Target, a RidA family protein from Halobacteria: MKPIEPAGHSPPVPISPGVTHDDLLFVSGQVPQEPDSGRILGDDVETQTEAVLENLESVLNEADASLDDVVKTQVFLADIADFDGMNEAYETIVPEPYPARSAVEVGGLVGDILVEIEAIAVVDRD

Starting binder, a nanobody: QVQLVESGGGLVQAEGSLRLSCLVSGDAFNAKIQGWYRQAPGKQREFVARILRAGGINYADSVRGRFTISKDNSKKTLYLQMGSLQPEDTAVYYCRLLYDDVYWGQGTQVTVSS

Predicted starting complex, target first:
Amino acid sequence: MKPIEPAGHSPPVPISPGVTHDDLLFVSGQVPQEPDSGRILGDDVETQTEAVLENLESVLNEADASLDDVVKTQVFLADIADFDGMNEAYETIVPEPYPARSAVEVGGLVGDILVEIEAIAVVDRD
Amino acid sequence: QVQLVESGGGLVQAEGSLRLSCLVSGDAFNAKIQGWYRQAPGKQREFVARILRAGGINYADSVRGRFTISKDNSKKTLYLQMGSLQPEDTAVYYCRLLYDDVYWGQGTQVTVSS
């Protein structure tokens, strides 16, 4: 098990941003946070999804991977009514072929955010 | 202060080309996401193209293969090269940044005649 951490983004909670095991990379749930300031980016789910997916790709890049290598995503929504807005941003950013996905409404997300996304990617073994 | 100044719009014949420019002030040129949107008369503003800071480039299906987004760091300018233009590409084109907030340009008109 090998932790992955983007430069300048050290979580204040007991998690690794990513963890590799064999040829799999597990990426912790990403939030719509600007990495340097900690500010939540955007008031709508489309903008927040863009920010989340940018943060997710930053973790992937630290493992020499990209969104092309993602095989599974899990989308957590504050409100299921935001499903279509999340998809509008997601489908323009996540490349085909699309990863397997669950998208669900949850009882709560940390902070005043609309969306959080975690992922699993396949990476080359050294 | 973040300012976005678009230019390069105008009237062009179908199958023609235009290059839009968006000059970005200050440190905002290192924004997380930089992109172009457009709004045709009577329609909602729609996504055209974006560059992610992590490196990804995305296009709307309607422009893929015809438009190219790029940036020049030395000039702090975001570009949209539009080729094979059709009348349905007629719209006001907006530069957009996602930096420490969401910023929009004032827009530049592109009109494609048949």

The site is an acidic helical face of the target (T47, E50, A51, E54, E57, S58, N61), bordered by further helical residues (L67, A89, T92, I93) and by loops (E34, P35, R39, L41, G42). Numbering runs sequentially along each chain, with no antibody scheme. Every structure and binding effect described here is computed, and none is measured. All changes are made in the binder, each time on the current lead, which at first is the starting sequence.

Q: Binder A54 in CDR2 packs against target E57 and hydrogen-bonds through its backbone to target E54 and N61, while D101 in CDR3 grazes target L41. What follows from A to L at position 54 and D to E at position 101?

A: The design is predicted to bind worse. No reliable pose emerges, though leucine may crowd a backbone that lies close to the helix.

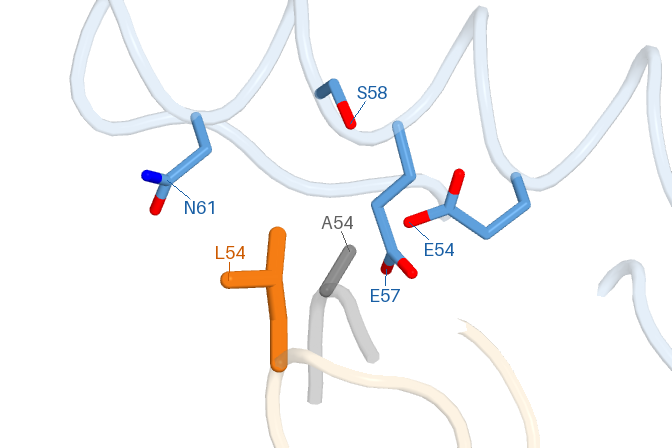
A to L at position 54 beside target E54, E57, S58 and N61, with the old side chain gray, the new one orange and target residues blue. Each close-up shows one of several predicted models, with close polar atoms joined by dashes; only those that persist from model to model count as bonds in the text.

Q: In CDR2, binder L52 brushes target E54, E57 and I93. Binder N58 rests on target T92 and I93 and hydrogen-bonds to the T92 backbone. How do L to Y at position 52 and N to L at position 58 fare?

A: They bring a large predicted loss, with placement uncertain. Leucine cannot make asparagine's side-chain hydrogen bond, and tyrosine may be too bulky.

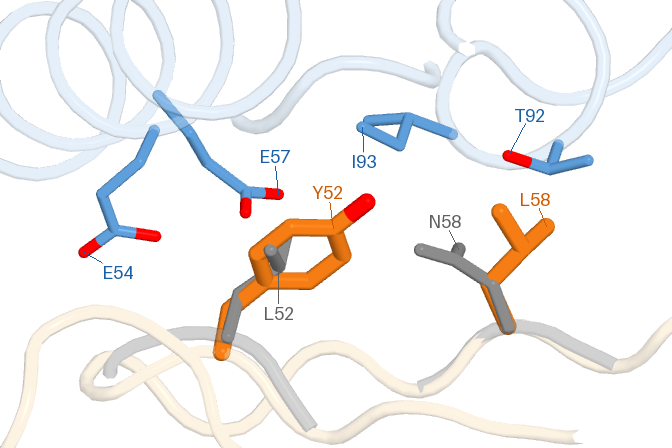
L to Y at position 52 and N to L at position 58, overlaid on the earlier pose near target T92 and I93.

Q: Binder R50 in CDR2 forms a salt bridge with target E50, hydrogen-bonds to target T92 and leans on target I93. What about R to F at position 50, with L to G at position 52?

A: This design underperforms badly in silico and has no dependable pose. Phenylalanine offers neither charge nor a hydrogen-bonding group, and glycine may loosen the loop.

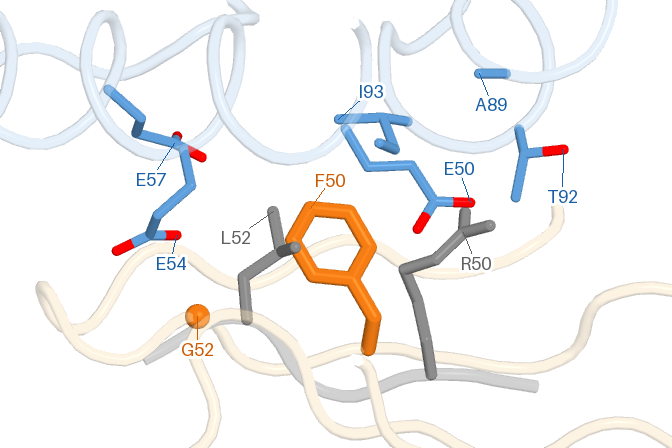
R to F at position 50 and L to G at position 52, near target E50, E54, T92 and I93.

Q: Binder G55 in CDR2 skims target E57, and L98 in CDR3 nestles against target L41, T47 and A51. What do G to M at position 55 and L to T at position 98 do?

A: Predicted binding is much worse, and the pose is unresolved. Threonine may cover that largely nonpolar patch poorly, or the loop may need its glycine.

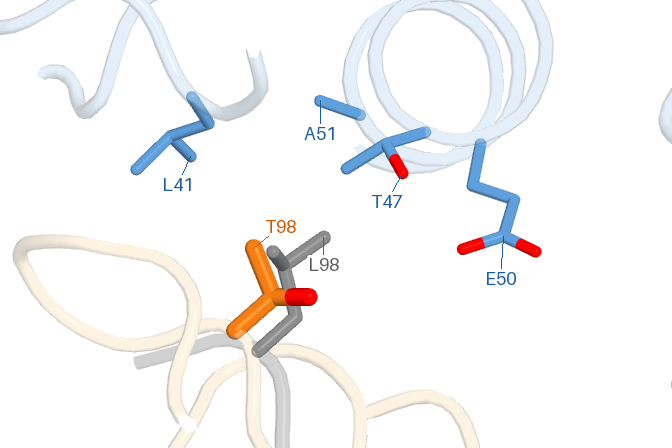
L to T at position 98, with target L41, T47, E50 and A51.

Q: Binder K32 in CDR1 lies against target E34 and L41, and G56 in CDR2 just reaches target E57. How about K to L at position 32 and G to S at position 56?

A: The pair outperforms the start in silico and becomes the current lead. Binder L32 packs against target P35, L41, A51 and E54, while S56 hydrogen-bonds to target E57 through both backbone and side chain. Broader packing and the added hydroxyl may each help.

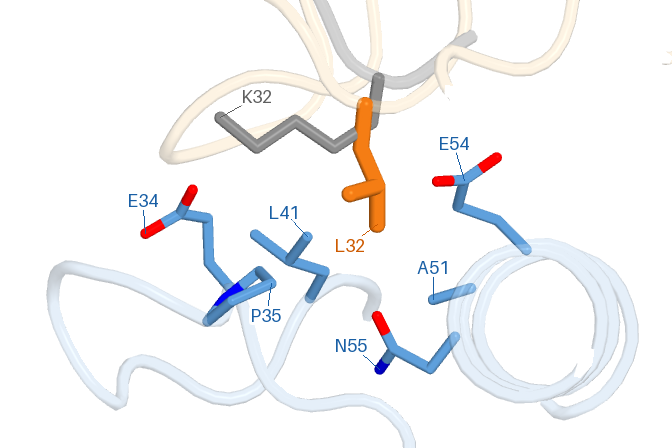
K to L at position 32, with target E34, P35, L41, A51 and E54.

Q: Binder R50 pairs with target E50, and L98 covers the patch at target L41. What comes of R to G at position 50 and L to N at position 98?

A: A large predicted loss results, without a trustworthy pose. Removing a salt bridge while putting an amide on a nonpolar patch plausibly weakens two contacts at once.

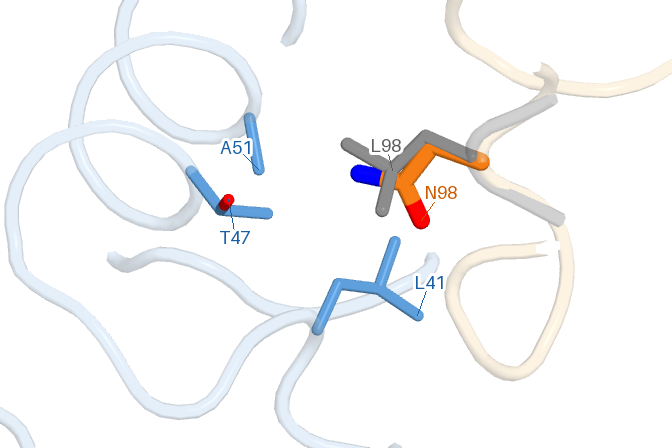
L to N at position 98, overlaid on the earlier pose with target L41, T47 and A51.

Q: With binder S56 bonded to target E57 and L98 against target L41, T47 and A51, how do S to K at position 56 and L to W at position 98 compare?

A: The design is predicted to bind far worse and cannot be placed reliably. Lysine complements glutamate in charge, but both replacements may be too large.

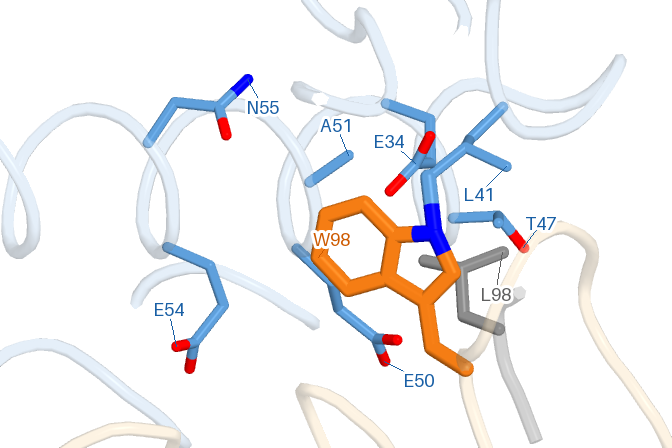
L to W at position 98, with target residues including L41, T47 and A51.

Q: Binder I33 in CDR1 touches target E50 and E54, and the backbone of D100 in CDR3 hydrogen-bonds to target R39. What happens with I to V at position 33 and D to E at position 100?

A: There is a predicted gain, and both changes join the current lead. Binder V33 packs against target E50 alone, and E100 keeps the backbone bond. These contacts do not explain the gain.

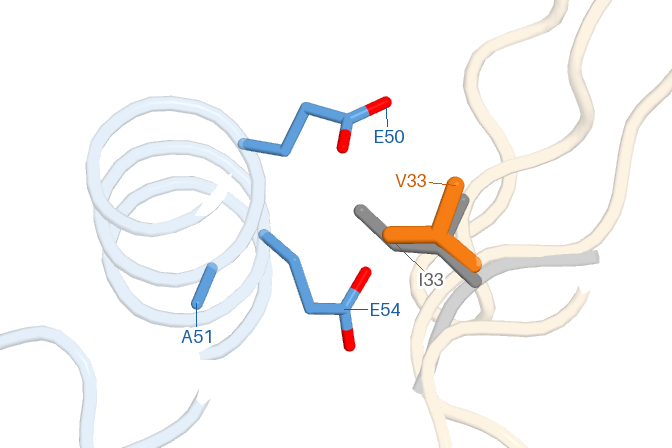
I to V at position 33, with target E50, A51 and E54.

Q: Binder G55 skims target E57, and S56 hydrogen-bonds to it. What about G to M at position 55 with S to D at position 56?

A: The design falls far behind in silico, with no clear pose. Aspartate may repel the target glutamate, and methionine may strain the turn.

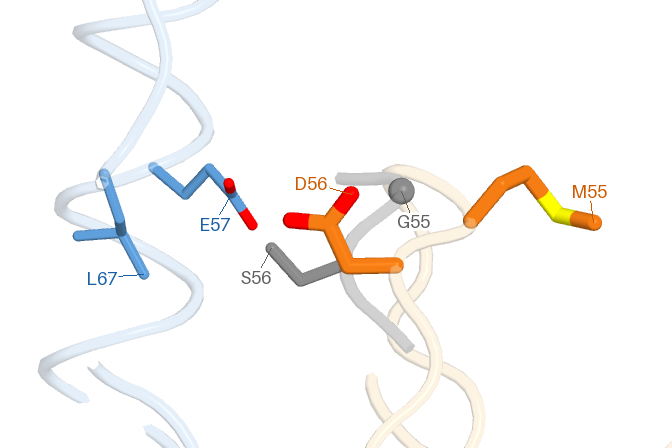
G to M at position 55 and S to D at position 56, with target E57 and L67.

Q: Binder G55 sits by target E57, and L98 on target L41, T47 and A51. Do G to K at position 55 and L to I at position 98 matter?

A: Yes, the predicted loss is large. Binder K55 finds no lasting partner, I98 trades target A51 for E50, and S56 loses its backbone bond to target E57. A distorted turn or isoleucine's different branching could be responsible.

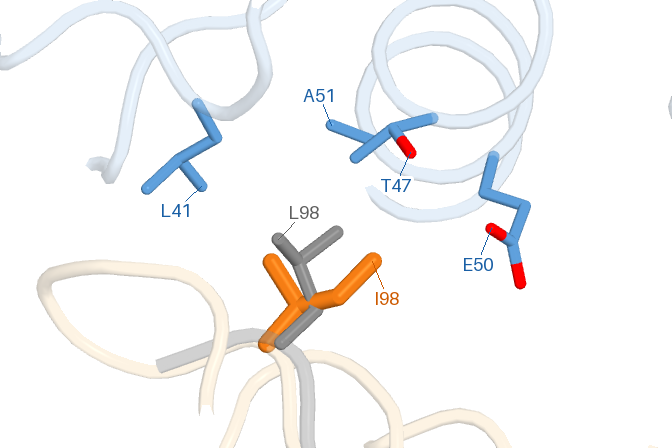
L to I at position 98, with target L41, T47, E50 and A51.

Q: In the current lead, binder L32 touches target E34, P35, L41 and E54, and S56 bonds to target E57. How do L to I at position 32 and S to G at position 56 fare?

A: The design is predicted to bind worse. Binder I32 gains target A51 but leaves E34 and P35, and G56 keeps only the backbone bond. Less contact with the target loop or the missing hydroxyl may account for it.

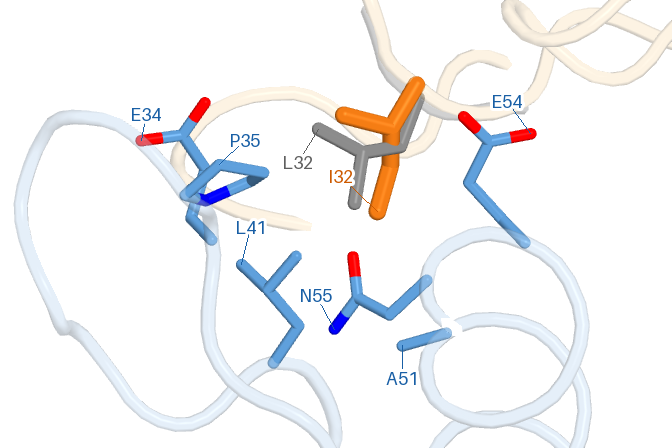
L to I at position 32, with target E34, P35, L41, A51 and E54.

Q: What do G to A at position 55, beside target E57, and L to H at position 98, on target L41, T47 and A51, produce?

A: They underperform heavily in silico, leaving the pose in doubt. A polar ring may suit that patch poorly, and even a methyl group could disturb a glycine turn.

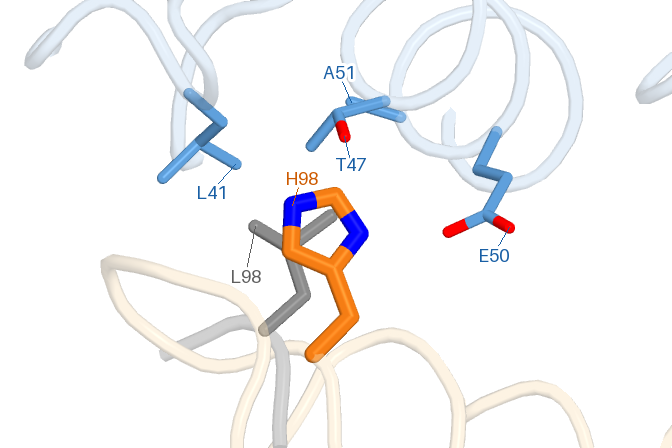
L to H at position 98, with target L41, T47, E50 and A51.

Q: Binder L32 spans target E34, P35, L41 and E54, while R50 engages target E50, T92 and I93. What about L to F at position 32 and R to T at position 50?

A: Predicted binding is about level, so the current lead stays. Binder F32 adds target A51 and N55, T50 hydrogen-bonds to the target T92 backbone, and R53 gains a salt bridge to target E34. These may offset the lost bridge to target E50 and other lost contacts, so binder R50 appears replaceable in this setting.

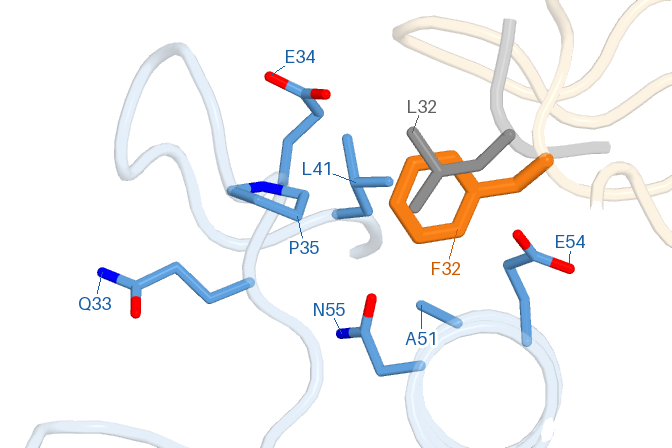
L to F at position 32, with target E34, P35, L41, A51, E54 and N55.

Q: Binder L32 packs between target E34 and E54, while Q34 in CDR1 has no stable target contact. What follows from L to H at position 32 and Q to M at position 34?

A: This design is predicted to bind better and becomes the current lead. Binder H32 hydrogen-bonds to both glutamates while still touching target L41, and R53 forms a salt bridge with target E54. Histidine seems to suit this mixed surface, though M34, still without a partner, could help indirectly.

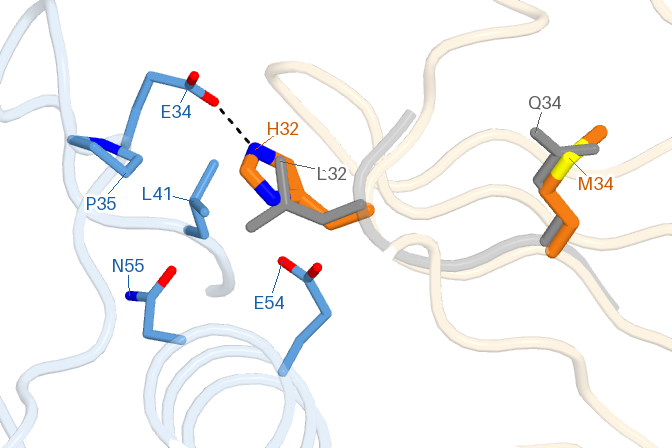
L to H at position 32 and Q to M at position 34, near target E34, L41 and E54.

Q: The backbone of binder A54 bonds to target E54 and N61, and S56 bonds to target E57. How do A to L at position 54 and S to D at position 56 do?

A: They give a large predicted loss. Binder L54 packs against target E57, S58 and N61 without the backbone bonds, and D56 sets its negative charge near target E57. Crowding and repulsion are likely causes.

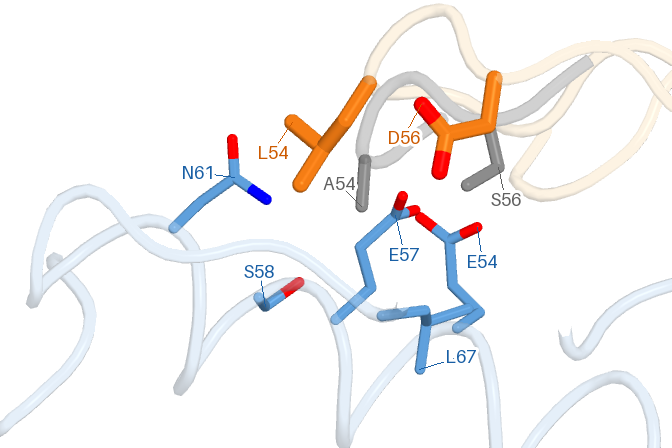
A to L at position 54 and S to D at position 56, with target E54, E57, S58 and N61.

Q: Binder G55 grazes target E57, while E100 packs against target R39 and bonds to it through the backbone. What about G to V at position 55 and E to T at position 100?

A: Predicted binding is far worse. Binder V55 adds no real contact, and T100 only brushes target R39 and L41. The lost hold on the arginine or a stiffer turn may be the cause.

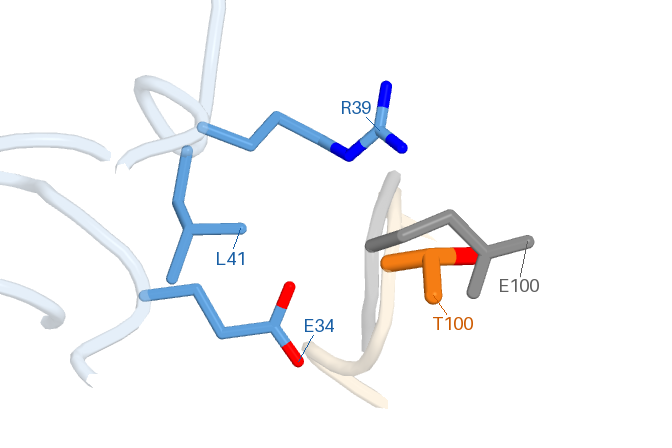
E to T at position 100, with target E34, R39 and L41.

Q: Binder S56 bonds to target E57, and R96 in CDR3 both hydrogen-bonds to target T47 and forms a salt bridge with target E50. What do S to A at position 56 and R to H at position 96 bring?

A: The design underperforms by a wide margin in silico. Binder A56 and H96 scarcely reach target E57 and E50, respectively. Alanine lacks the hydroxyl, and histidine is probably too short and too weakly charged.

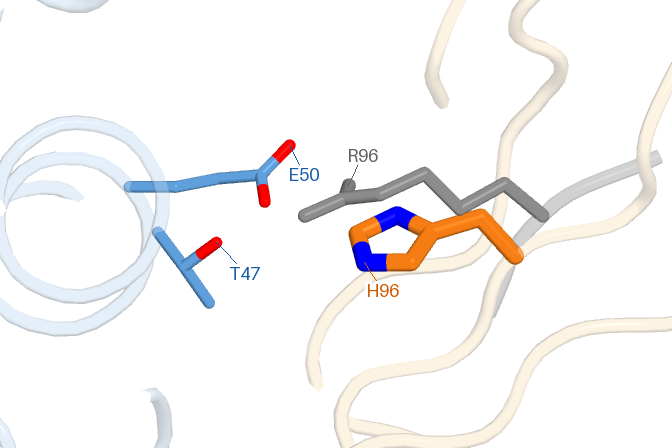
R to H at position 96, with target T47 and E50.

Q: Binder R53 in CDR2 forms a salt bridge with target E54, and D101 grazes target R39. How do R to S at position 53 and D to Y at position 101 fare?

A: The predicted loss is large. Binder S53 hydrogen-bonds to target E54 and Y101 to target R39, but H32 loses its bond to target E54. The new neutral bonds apparently fail to replace the old network.

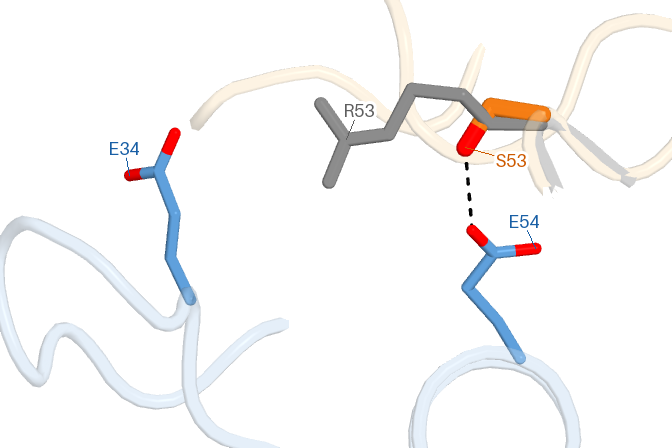
R to S at position 53, with target E34 and E54.

The best design overall carries H32, V33, M34, S56 and E100. It is predicted to bind far better than the start, with a confidently modelled interface.

Final sequence: QVQLVESGGGLVQAEGSLRLSCLVSGDAFNAHVMGWYRQAPGKQREFVARILRAGSINYADSVRGRFTISKDNSKKTLYLQMGSLQPEDTAVYYCRLLYEDVYWGQGTQVTVSS

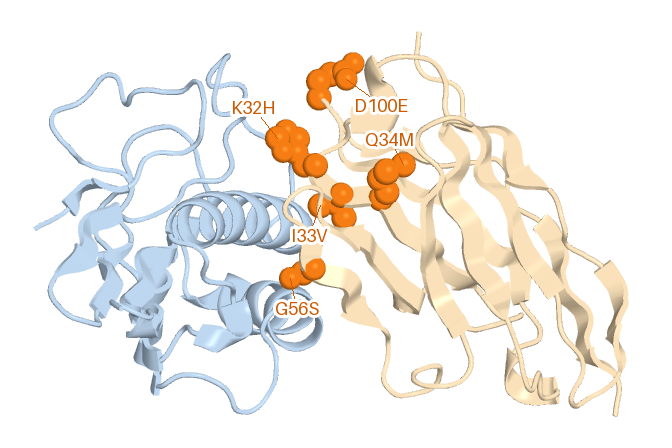
The final complex, with the target pale blue, the binder pale orange and side chains that differ from the start as orange spheres.

Because changes come in pairs, no single residue's contribution is established. Taken together, the predictions favor a binder that meets the target's glutamates with positive charges and hydrogen-bond donors. Binder R96 and R50 pair with target E50, although threonine at position 50 is tolerated alongside F32. Binder R53 pairs with target E54, H32 links target E34 and E54, and S56 offers a small hydroxyl to target E57.

The predictions also favor leucine at binder position 98 on target L41, T47 and A51, and a compact A54 and G55 beside the helix. At the edges, binder N58 and framework F47 rest on target T92, and E100 holds target R39. They argue against negative charge at binder position 56, bulk at 54, any tested side chain at 55, shorter residues at 53 or 96, and every tested replacement for L98.